This binder lies across a mostly greasy surface on its target, where prolines, a valine, a methionine and glycine-rich loops sit beside the edge of a few strands, with scattered charged and polar groups around the rim. The target is a Ricin B lectin domain-containing protein from Rhizoctonia solani, and the binder is a small helical protein of 89 residues. The structures and the binding outcomes here all come from computation; nothing was measured.

Target sequence: MSSGLPDGIYMIICRDDDGQEMAVHIETPSAVGEPVRLAPMGQFRPSPIRIDNHGGDSYQLTPADGPRMPGMPCLAAKREALPPMILLLPTGTGQGDMTEWALDQSGPETYTIHGTPQSGRGDLCWTARGDRIQLEGQMGKPTQQWRIVPLIRD

Starting binder sequence: SITMKDVVKEYGEEKVEALKEEAKEMDEEYVRKFLLSRLRTLVKFNYDYDGLEKDVKFFLEAMTVYLAEKNGDKELMEALDKLLERKKQ

Computed backbone of the complex, before any changes:
Amino acid sequence: MSSGLPDGIYMIICRDDDGQEMAVHIETPSAVGEPVRLAPMGQFRPSPIRIDNHGGDSYQLTPADGPRMPGMPCLAAKREALPPMILLLPTGTGQGDMTEWALDQSGPETYTIHGTPQSGRGDLCWTARGDRIQLEGQMGKPTQQWRIVPLIRD
Amino acid sequence: SITMKDVVKEYGEEKVEALKEEAKEMDEEYVRKFLLSRLRTLVKFNYDYDGLEKDVKFFLEAMTVYLAEKNGDKELMEALDKLLERKKQ
């Protein structure tokens, strides 16, 4: 039915617990080490996120606010955090962070974003919680259904 | 603090010159903020510097030293020094 998500630049949107549409919003230049924020649609333009396939069903997500550079930030999580939260962490560390994600399509342009099998936390999904993203077990919640919409420009 | 001579000795003149040419087309303010943020995060989360990918180590070391020497940027150099963890000697 659908192909895998092509490499490109996207907006990432989810509904929060109150049904408010929220989009990934990253201040420029991105603040590494800080939680990734969600902002209400209409208040700010959704931040452009570069999504690259890293083999199989494994994807890396990075802010598209500048040229690619070694060590650029990615949307990631610390495995040991309780609860794990999506942060901006450096790429290229090789030191156990969750820096790649599996995308399972659940509808038109709609995905569950979860840990890869290689991370050992494929059970944890991106979950919108207020203005933050937490990793929680999959429970079929609207807060775990992410619209990944291409930014199509000439 | 390491110098551009140290970087050249470690990584080779050709690689460093290529980086300098690329740097001419970069937004220095953006790159400075990028470097500072990355260096501080690596310290904050206690990443093992020797475990970083080779191209990341080169970029962090070479670009930081280049910009710091070019612009007299002590704050940027101090961030690199802290990461490289030169015990007070």
């Amino acid at each position: 039915m659908s192909s895998g998500l092509p490499d490109g630049i996207y907006m990432i949107i989810c509904r929060d617990d109150d049904g408010q549409e929220m989009a990934v919003h990253i201040e420029t230049p991105s603040a590494v080490g800080e939680p990734v924020r969600l902002a209400p649609m209409g208040q700010f333009r959704p931040s452009p996120i570069r999504i690259d396939n890293h083999g199989g069903d494994s994807y890396q997500l990075t802010p598209a606010d500048g040229p690619r550079m070694p060590g650029m930030p990615c949307l990631a999580a610390k495995r040991e955090a309780l609860p794990p939260m999506i942060l901006l962490l450096p790429t290229g560390t090789g030191q156990g962070d969750m820096t790649e994600w599996a995308l399972d399509q659940s509808g038109p342009e709609t995905y569950t974003i979860h840990g890869t099998p290689q991370s050992g936390r494929g059970d944890l999904c991106w979950t919108a919680r207020g203005d933050r993203i937490q990793l929680e077990g999959q429970m079929g919640k609207p807060t775990q259904q992410w619209r990944i919409v291409p930014l199509i420009r000439d | 603090s390491i110098t551009m001579k140290d970087v050249v000795k470690e990584y080779g003149e050709e690689k460093v010159e290529a980086l300098k040419e690329e740097a001419k087309e970069m937004d220095e303010e953006y790159v400075r903020k990028f470097l500072l943020s990355r260096l501080r995060t690596l310290v904050k989360f206690n990443y093992d510097y020797d475990g970083l990918e080779k191209d990341v180590k080169f970029f962090l070391e070479a670009m930081t030293v280049y910009l710091a020497e070019k612009n007299g940027d002590k704050e940027l150099m101090e961030a690199l020094d802290k990461l490289l963890e030169r015990k007070k000697q």

Helix 3 of the binder does much of the covering. Its Phe34 packs on target Met69, Gly71 and Met72, Ser37 and Thr41 hydrogen-bond to the backbone of target Val32, and Phe45 reaches target Lys78 and Leu89. The loop after it, with Tyr47, Asp48 and Glu53, runs along target Gly92 to Asp97, and helix 4 adds Val56 and Phe59 against target Pro70. This starting design is the first incumbent. A variant takes its place only if it is predicted to bind better.

Does the Val56→Ile variant represent an improvement in binding to the target?

Result: No; predicted binding is neither better nor worse, and the incumbent stays. Val56, on helix 4, packs on target Pro70, Gly71 and Gly92. Isoleucine keeps the first two and loses Gly92, while nearby Glu53 loses its backbone bond to Gly92. The two side chains are both greasy and close in size, which probably explains the small effect.

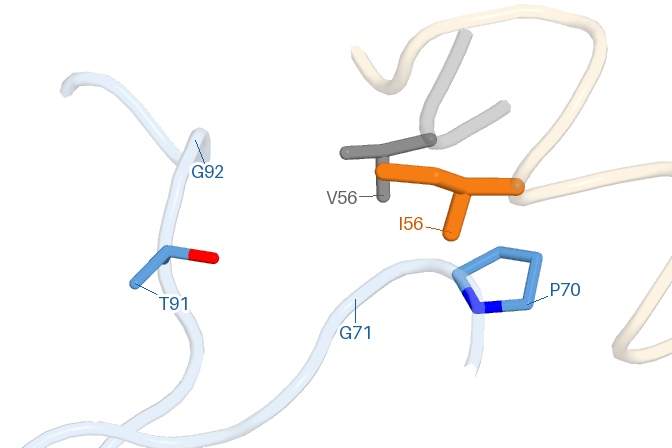
Close-up of Val56→Ile beside target Pro70, Gly71, Thr91 and Gly92, with the old side chain gray, the new one orange and the target's residues blue. Throughout, dashed lines are the polar contacts of just the one model drawn; the text goes by what most predictions agree on, which may be fewer bonds.

How would you tag the Phe45→Lys + Glu53→Ser + Phe59→Tyr variant: better, worse or tie?

Result: Worse, by prediction; the incumbent stays. Phe45 packs on target Gly33, Lys78 and Leu89, Glu53 pairs backbone to backbone with Gly92, and Phe59 on helix 4 packs on Met69 and Pro70. The model does not place the replacements reliably, so their contacts cannot be read. Lysine at 45 would bring a positive charge towards target Lys78, a plausible handicap, but the three changes are not separated.

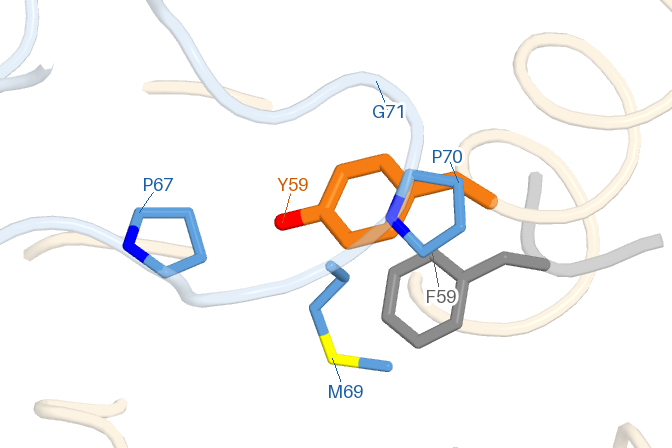
Close-up of Phe59→Tyr beside target Pro67, Met69, Pro70 and Gly71.

Would swapping the incumbent for the Lys33→Tyr + Ser37→Tyr variant improve our predicted hit against the target?

Result: No, a predicted setback, and neither replacement is kept. Both positions are on helix 3. Lys33 packs on target Pro29, while Ser37 packs on Val32 and hydrogen-bonds to its backbone. No trustworthy arrangement emerges for the two tyrosines. Tyrosine is far bulkier than serine, so crowding at 37 is a reasonable suspicion, though not one the contacts can confirm.

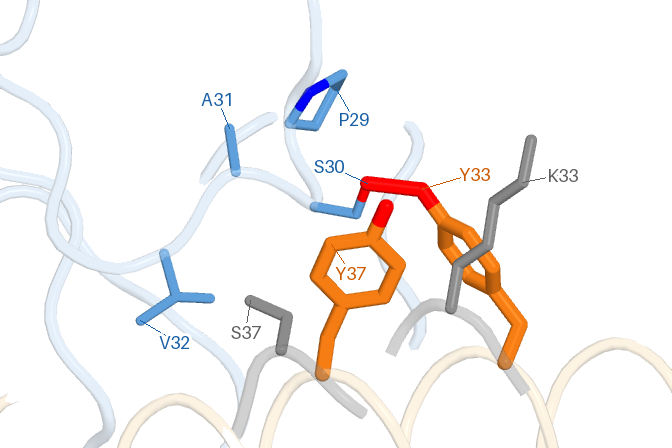
Close-up of Ser37→Tyr and Lys33→Tyr beside target Pro29, Ser30, Ala31 and Val32.

I'm sorry to bother you, but could you say whether Met26→Tyr + Gly51→Lys is a favourable change for binding the target?

Result: Yes, predicted to be favourable, and both replacements carry forward in a new incumbent. Both positions are in loops. Met26 has no lasting contact with the target, whereas Tyr26 packs on Pro67 and Met69. Gly51 only grazes Thr93 and Gln95, whereas Lys51 packs on Gln95. Larger side chains probably reach surface that the old ones leave open, but the gain cannot be divided between them.

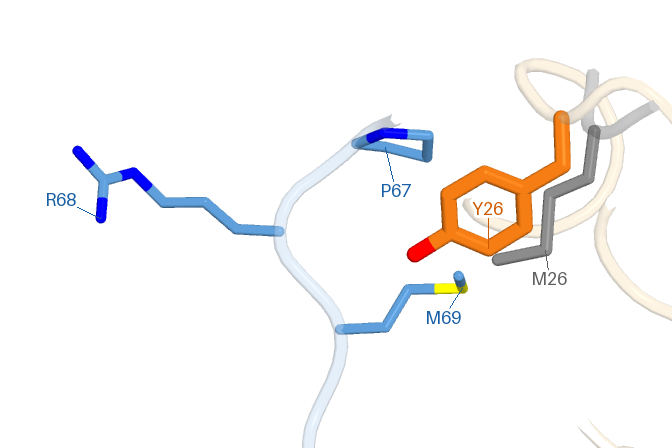
Close-up of Met26→Tyr beside target Pro67, Arg68 and Met69.

Does the Glu53→Ser variant, tried alone this time, represent an improvement in binding to the target?

Result: No, a predicted regression; the incumbent keeps Glu53. This loop residue packs on target Gly92 and shares a backbone-to-backbone hydrogen bond with it. With serine the bond is gone and only a glancing contact remains. Phe34 also loses Gly71, while Thr41 gains Gly33. Since the lost bond does not involve the side chain itself, the replacement may be shifting how the loop sits.

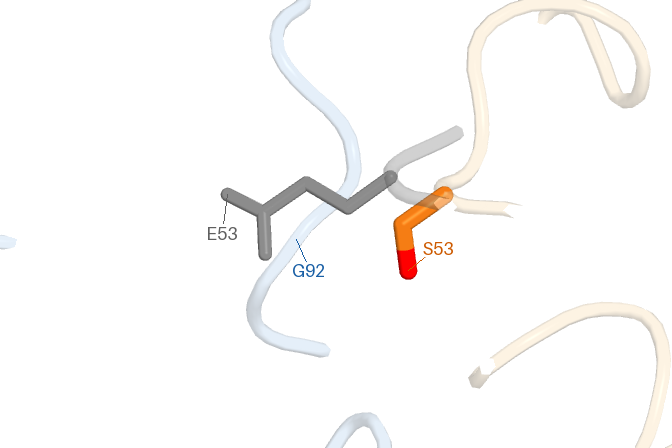
Close-up of Glu53→Ser beside target Gly92.

How would you tag the Lys44→Tyr + Tyr47→Phe + Glu53→Lys variant: better, worse or tie?

Result: Worse, and by a large predicted margin; nothing is carried forward. Lys44, late in helix 3, merely brushes target Gly33 and Glu34. Tyr47, in the loop, hydrogen-bonds to Lys78 and Asp97 and packs on Pro90, Thr93, Gln95 and Asp97. Glu53 holds Gly92. The new side chains have no dependable placement, so the contacts do not show which replacement does the damage.

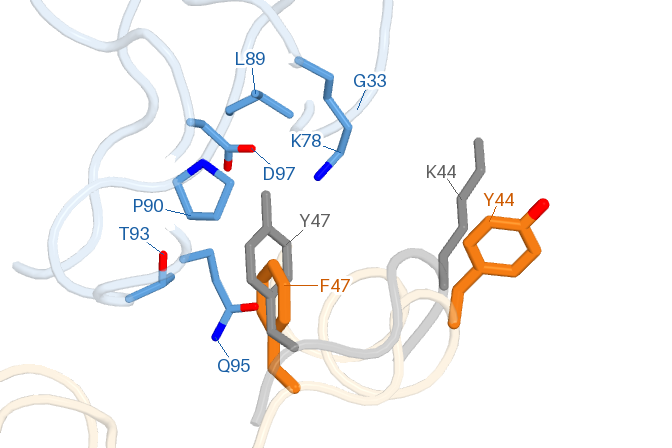
Close-up of Tyr47→Phe and Lys44→Tyr beside target Gly33, Lys78, Leu89, Pro90, Thr93, Gln95 and Asp97.

Would swapping the incumbent for the Thr41→Arg + Lys44→Leu + Phe45→Leu variant improve our predicted hit against the target?

Result: No, a predicted setback; the incumbent stands. Arg41 looks busy: it hydrogen-bonds to the backbone of target Val32, packs on it, and forms a salt bridge with Glu34. It gives up Pro90, however. Leu45 loses all of Phe45's steady contacts with Gly33, Lys78 and Leu89, and Leu44 has none either. The likely reading is that one new salt bridge does not repay that lost packing.

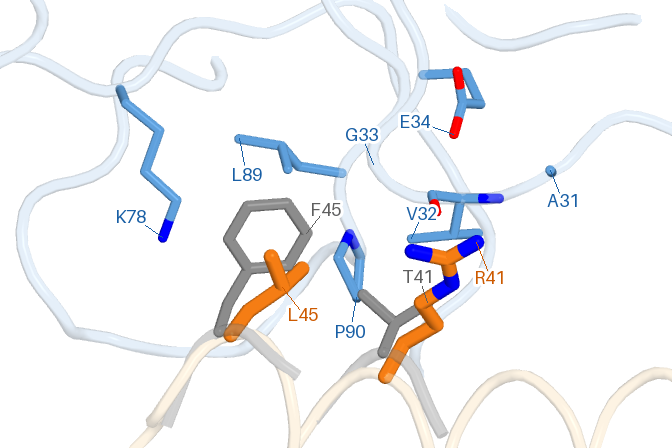
Close-up of Thr41→Arg and Phe45→Leu beside target Ala31, Val32, Gly33, Glu34, Lys78, Leu89 and Pro90.

I'm sorry to bother you again, but is Tyr47→Lys + Val56→Tyr a favourable change for binding the target?

Result: No, unfavourable, with a large predicted loss, so the incumbent is unchanged. Tyr47 bonds to target Lys78 and Asp97, and Val56 packs on Pro70 and Gly71. Neither new side chain settles convincingly in the model. Lysine at 47 puts a positive charge near Lys78, though also near the negative Asp97, and tyrosine is much larger than valine. Either could hurt, and the pair cannot be untangled.

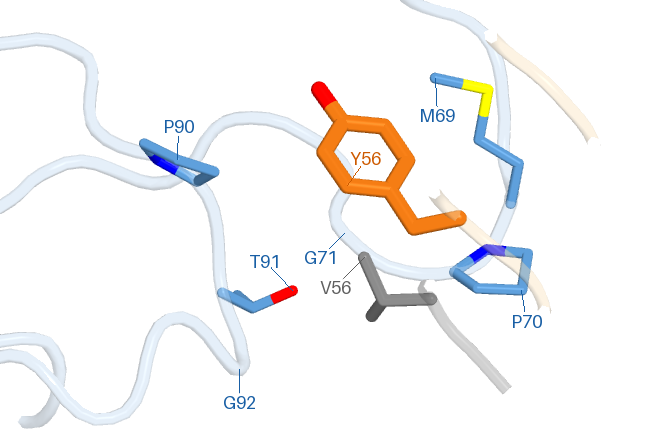
Close-up of Val56→Tyr beside target Met69, Pro70, Gly71, Pro90, Thr91 and Gly92.

Does the Arg38→Gln + Phe45→Asn + Tyr47→Leu variant represent an improvement in binding to the target?

Result: No, a predicted regression; none of the three is kept. On helix 3, Arg38 hydrogen-bonds to the backbone of target Gly71 and packs on Pro73. Gln38 keeps that bond and adds another to the backbone of Val32. Yet Asn45 and Leu47 are left with glancing contacts where two aromatic side chains packed. That lost packing probably outweighs what glutamine gains.

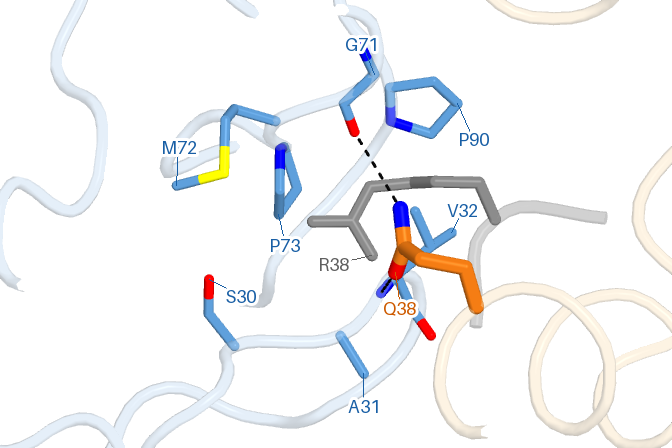
Close-up of Arg38→Gln beside target Ser30, Ala31, Val32, Gly71, Met72, Pro73 and Pro90.

How would you tag the Asp48→Glu + Lys51→Leu variant: better, worse or tie?

Result: Tie, by prediction; the incumbent keeps Asp48 and Lys51. In this loop, residue 48 hydrogen-bonds to target Gln95 through its own backbone, and Glu48 does the same. Leu51 packs on Gln95 just as Lys51 does. With both contacts preserved, little change is unsurprising, and the charge on Lys51 does not seem essential.

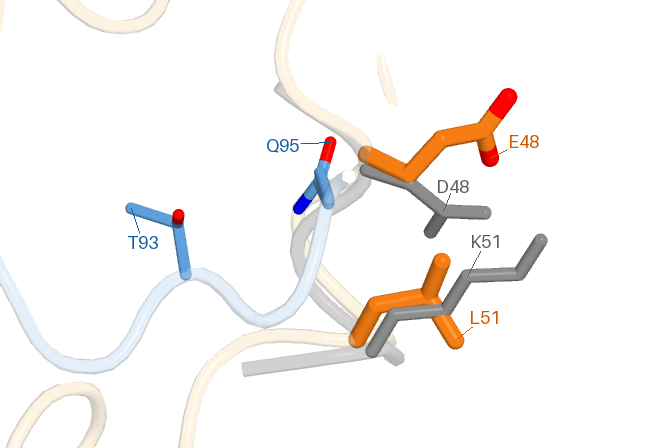
Close-up of Lys51→Leu and Asp48→Glu beside target Thr93 and Gln95.

Would swapping the incumbent for the Arg38→Leu variant improve our predicted hit against the target?

Result: Yes, an improvement, and a large one by prediction; Leu38 joins Tyr26 and Lys51 in the new incumbent. The replacement gives up Arg38's hydrogen bond to the backbone of target Gly71 and its packing on Pro73, and packs on Pro90 instead. Around it, Phe34 gains Pro29, Ser37 packs on Val32 and Thr41 gains Gly33, while Phe45 loses Gly33. An uncharged, greasy side chain probably suits this proline- and valine-lined patch better than arginine. As the only change, it can take the credit.

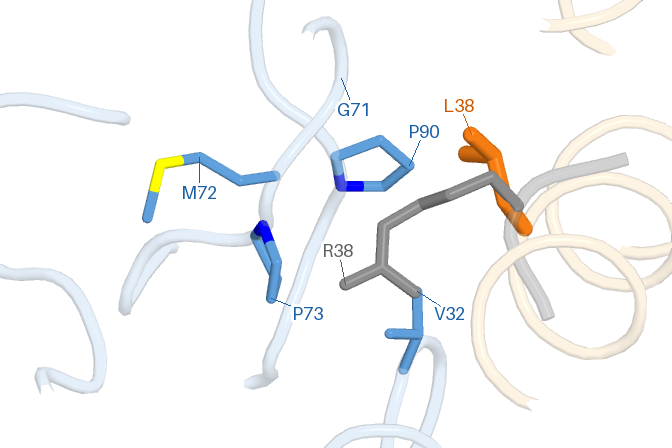
Close-up of Arg38→Leu beside target Val32, Gly71, Met72, Pro73 and Pro90.

I'm sorry to trouble you once more, but is Thr41→Ser + Phe45→Asp a favourable change for binding the target?

Result: Neutral, predicted neither favourable nor harmful, so Thr41 and Phe45 remain. Ser41 still packs on target Val32 but loses the hydrogen bond to its backbone, along with Gly33 and Pro90; Ser37 picks up a bond to that same backbone. Asp45 loses Leu89 but forms a salt bridge with Lys78. Opposite charges attract, which may offset the lost packing.

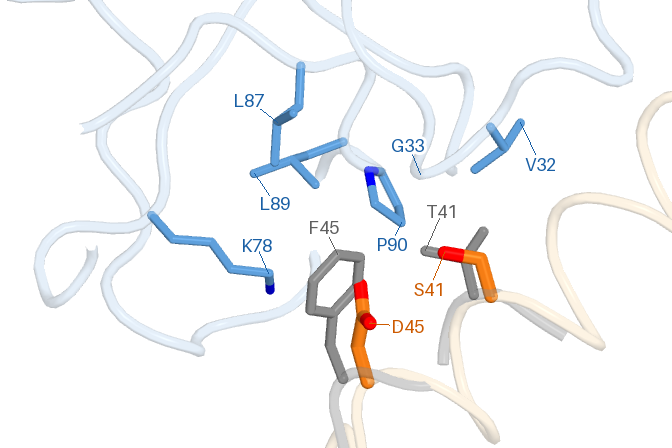
Close-up of Thr41→Ser and Phe45→Asp beside target Val32, Gly33, Lys78, Leu87, Leu89 and Pro90.

Does the Phe34→Lys + Phe45→Leu variant represent an improvement in binding to the target?

Result: No, a regression, and a large one by prediction; the incumbent is untouched. Phe34 packs on target Pro29, Met69, Gly71, Met72 and Pro73. Lys34 trades all of that for a hydrogen bond to Ser30 and a salt bridge with Asp65, while Leu45 only skims Leu89. Polar contacts probably cannot replace so much greasy packing in the middle of the interface, though Leu45 may share the blame.

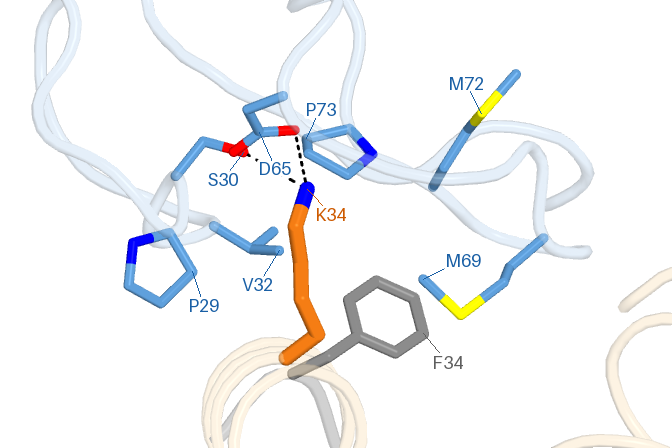
Close-up of Phe34→Lys beside target Pro29, Ser30, Val32, Asp65, Met69, Met72 and Pro73.

How would you tag the Tyr26→Arg + Tyr47→Phe variant: better, worse or tie?

Result: Tie, by prediction; both tyrosines stay. Arg26 keeps target Met69 but loses Pro67. Phe47 lacks the hydroxyl group and loses the bonds to Lys78 and Asp97, yet still packs on Thr93 and Gln95 and adds Pro90. The retained aromatic ring may be what matters more at 47, though a partner change could be masking a cost.

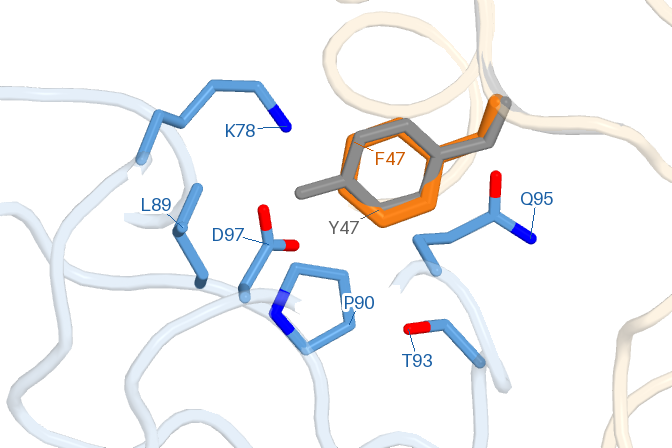
Close-up of Tyr47→Phe beside target Lys78, Leu89, Pro90, Thr93, Gln95 and Asp97.

Would swapping the incumbent for the Tyr26→His + Glu69→Lys + Arg86→Met variant improve our predicted hit against the target?

Result: Yes, a predicted improvement, and all three replacements are adopted. His26 keeps target Met69 and loses Pro67. Positions 69 on helix 4 and 86 on helix 5 touch nothing on the target before or after. Elsewhere Val31 gains Met69, Phe34 gains Pro67 and Asp55 gains Pro70, while Tyr30 loses Gly66 and Met69. These shifts do not clearly explain the gain, and no single replacement can claim it.

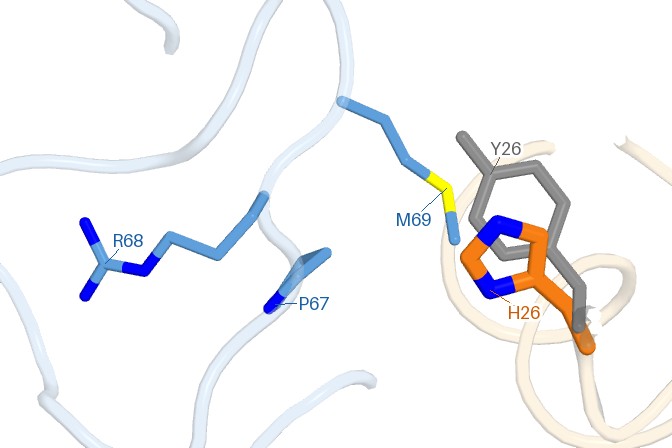
Close-up of Tyr26→His beside target Pro67, Arg68 and Met69.

This last incumbent is the overall best, predicted to bind far better than the starting design. It carries Met26→His, Arg38→Leu, Gly51→Lys, Glu69→Lys and Arg86→Met.

Final binder sequence: SITMKDVVKEYGEEKVEALKEEAKEHDEEYVRKFLLSLLRTLVKFNYDYDKLEKDVKFFLEAMTVYLAKKNGDKELMEALDKLLEMKKQ

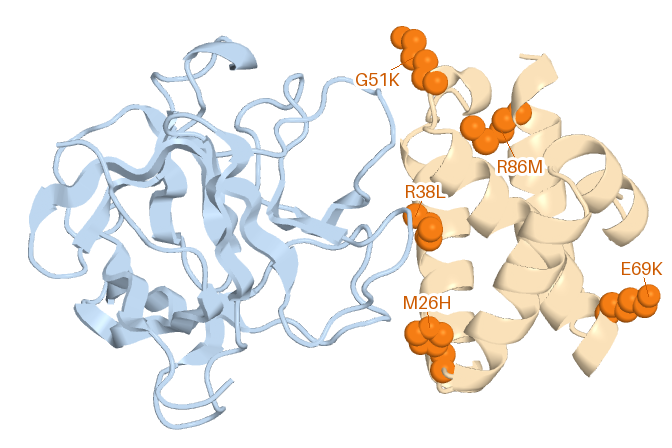
The whole final complex, with the target pale blue, the binder pale orange and the side chains that differ from the start shown as orange spheres.

What does this target want from a binder? The predictions favor a greasy centre. Position 38 gives the clearest lesson: leucine, tested alone, far outdoes arginine beside target Pro90. Phe34, spread over Pro29, Met69 and Met72, looks worth keeping, since the variant with lysine there falls badly, though it also changes Phe45. At 56, valine and isoleucine serve equally well; tyrosine appears only in a failing pair.

Around that centre, the needs are more specific. Ser37 and Thr41 sit against Val32, where small side chains fit; serine is tolerated at 41, while bulkier choices at either position appear only in losing combinations. At 45, phenylalanine packs well, and aspartate may compensate by pairing with Lys78. Lysine, leucine and asparagine there all come in worse variants, never alone. At 47 an aromatic ring seems the safer choice, with the hydroxyl perhaps dispensable. Glu53 is best left in place, since serine alone weakens predicted binding and the loop loses its bond to Gly92.

At the edges there is more freedom. Position 26 can reach Met69 with tyrosine, arginine or histidine, and position 51 can cover Gln95 with lysine or leucine. The main thing to avoid is trading broad greasy packing for an isolated polar contact.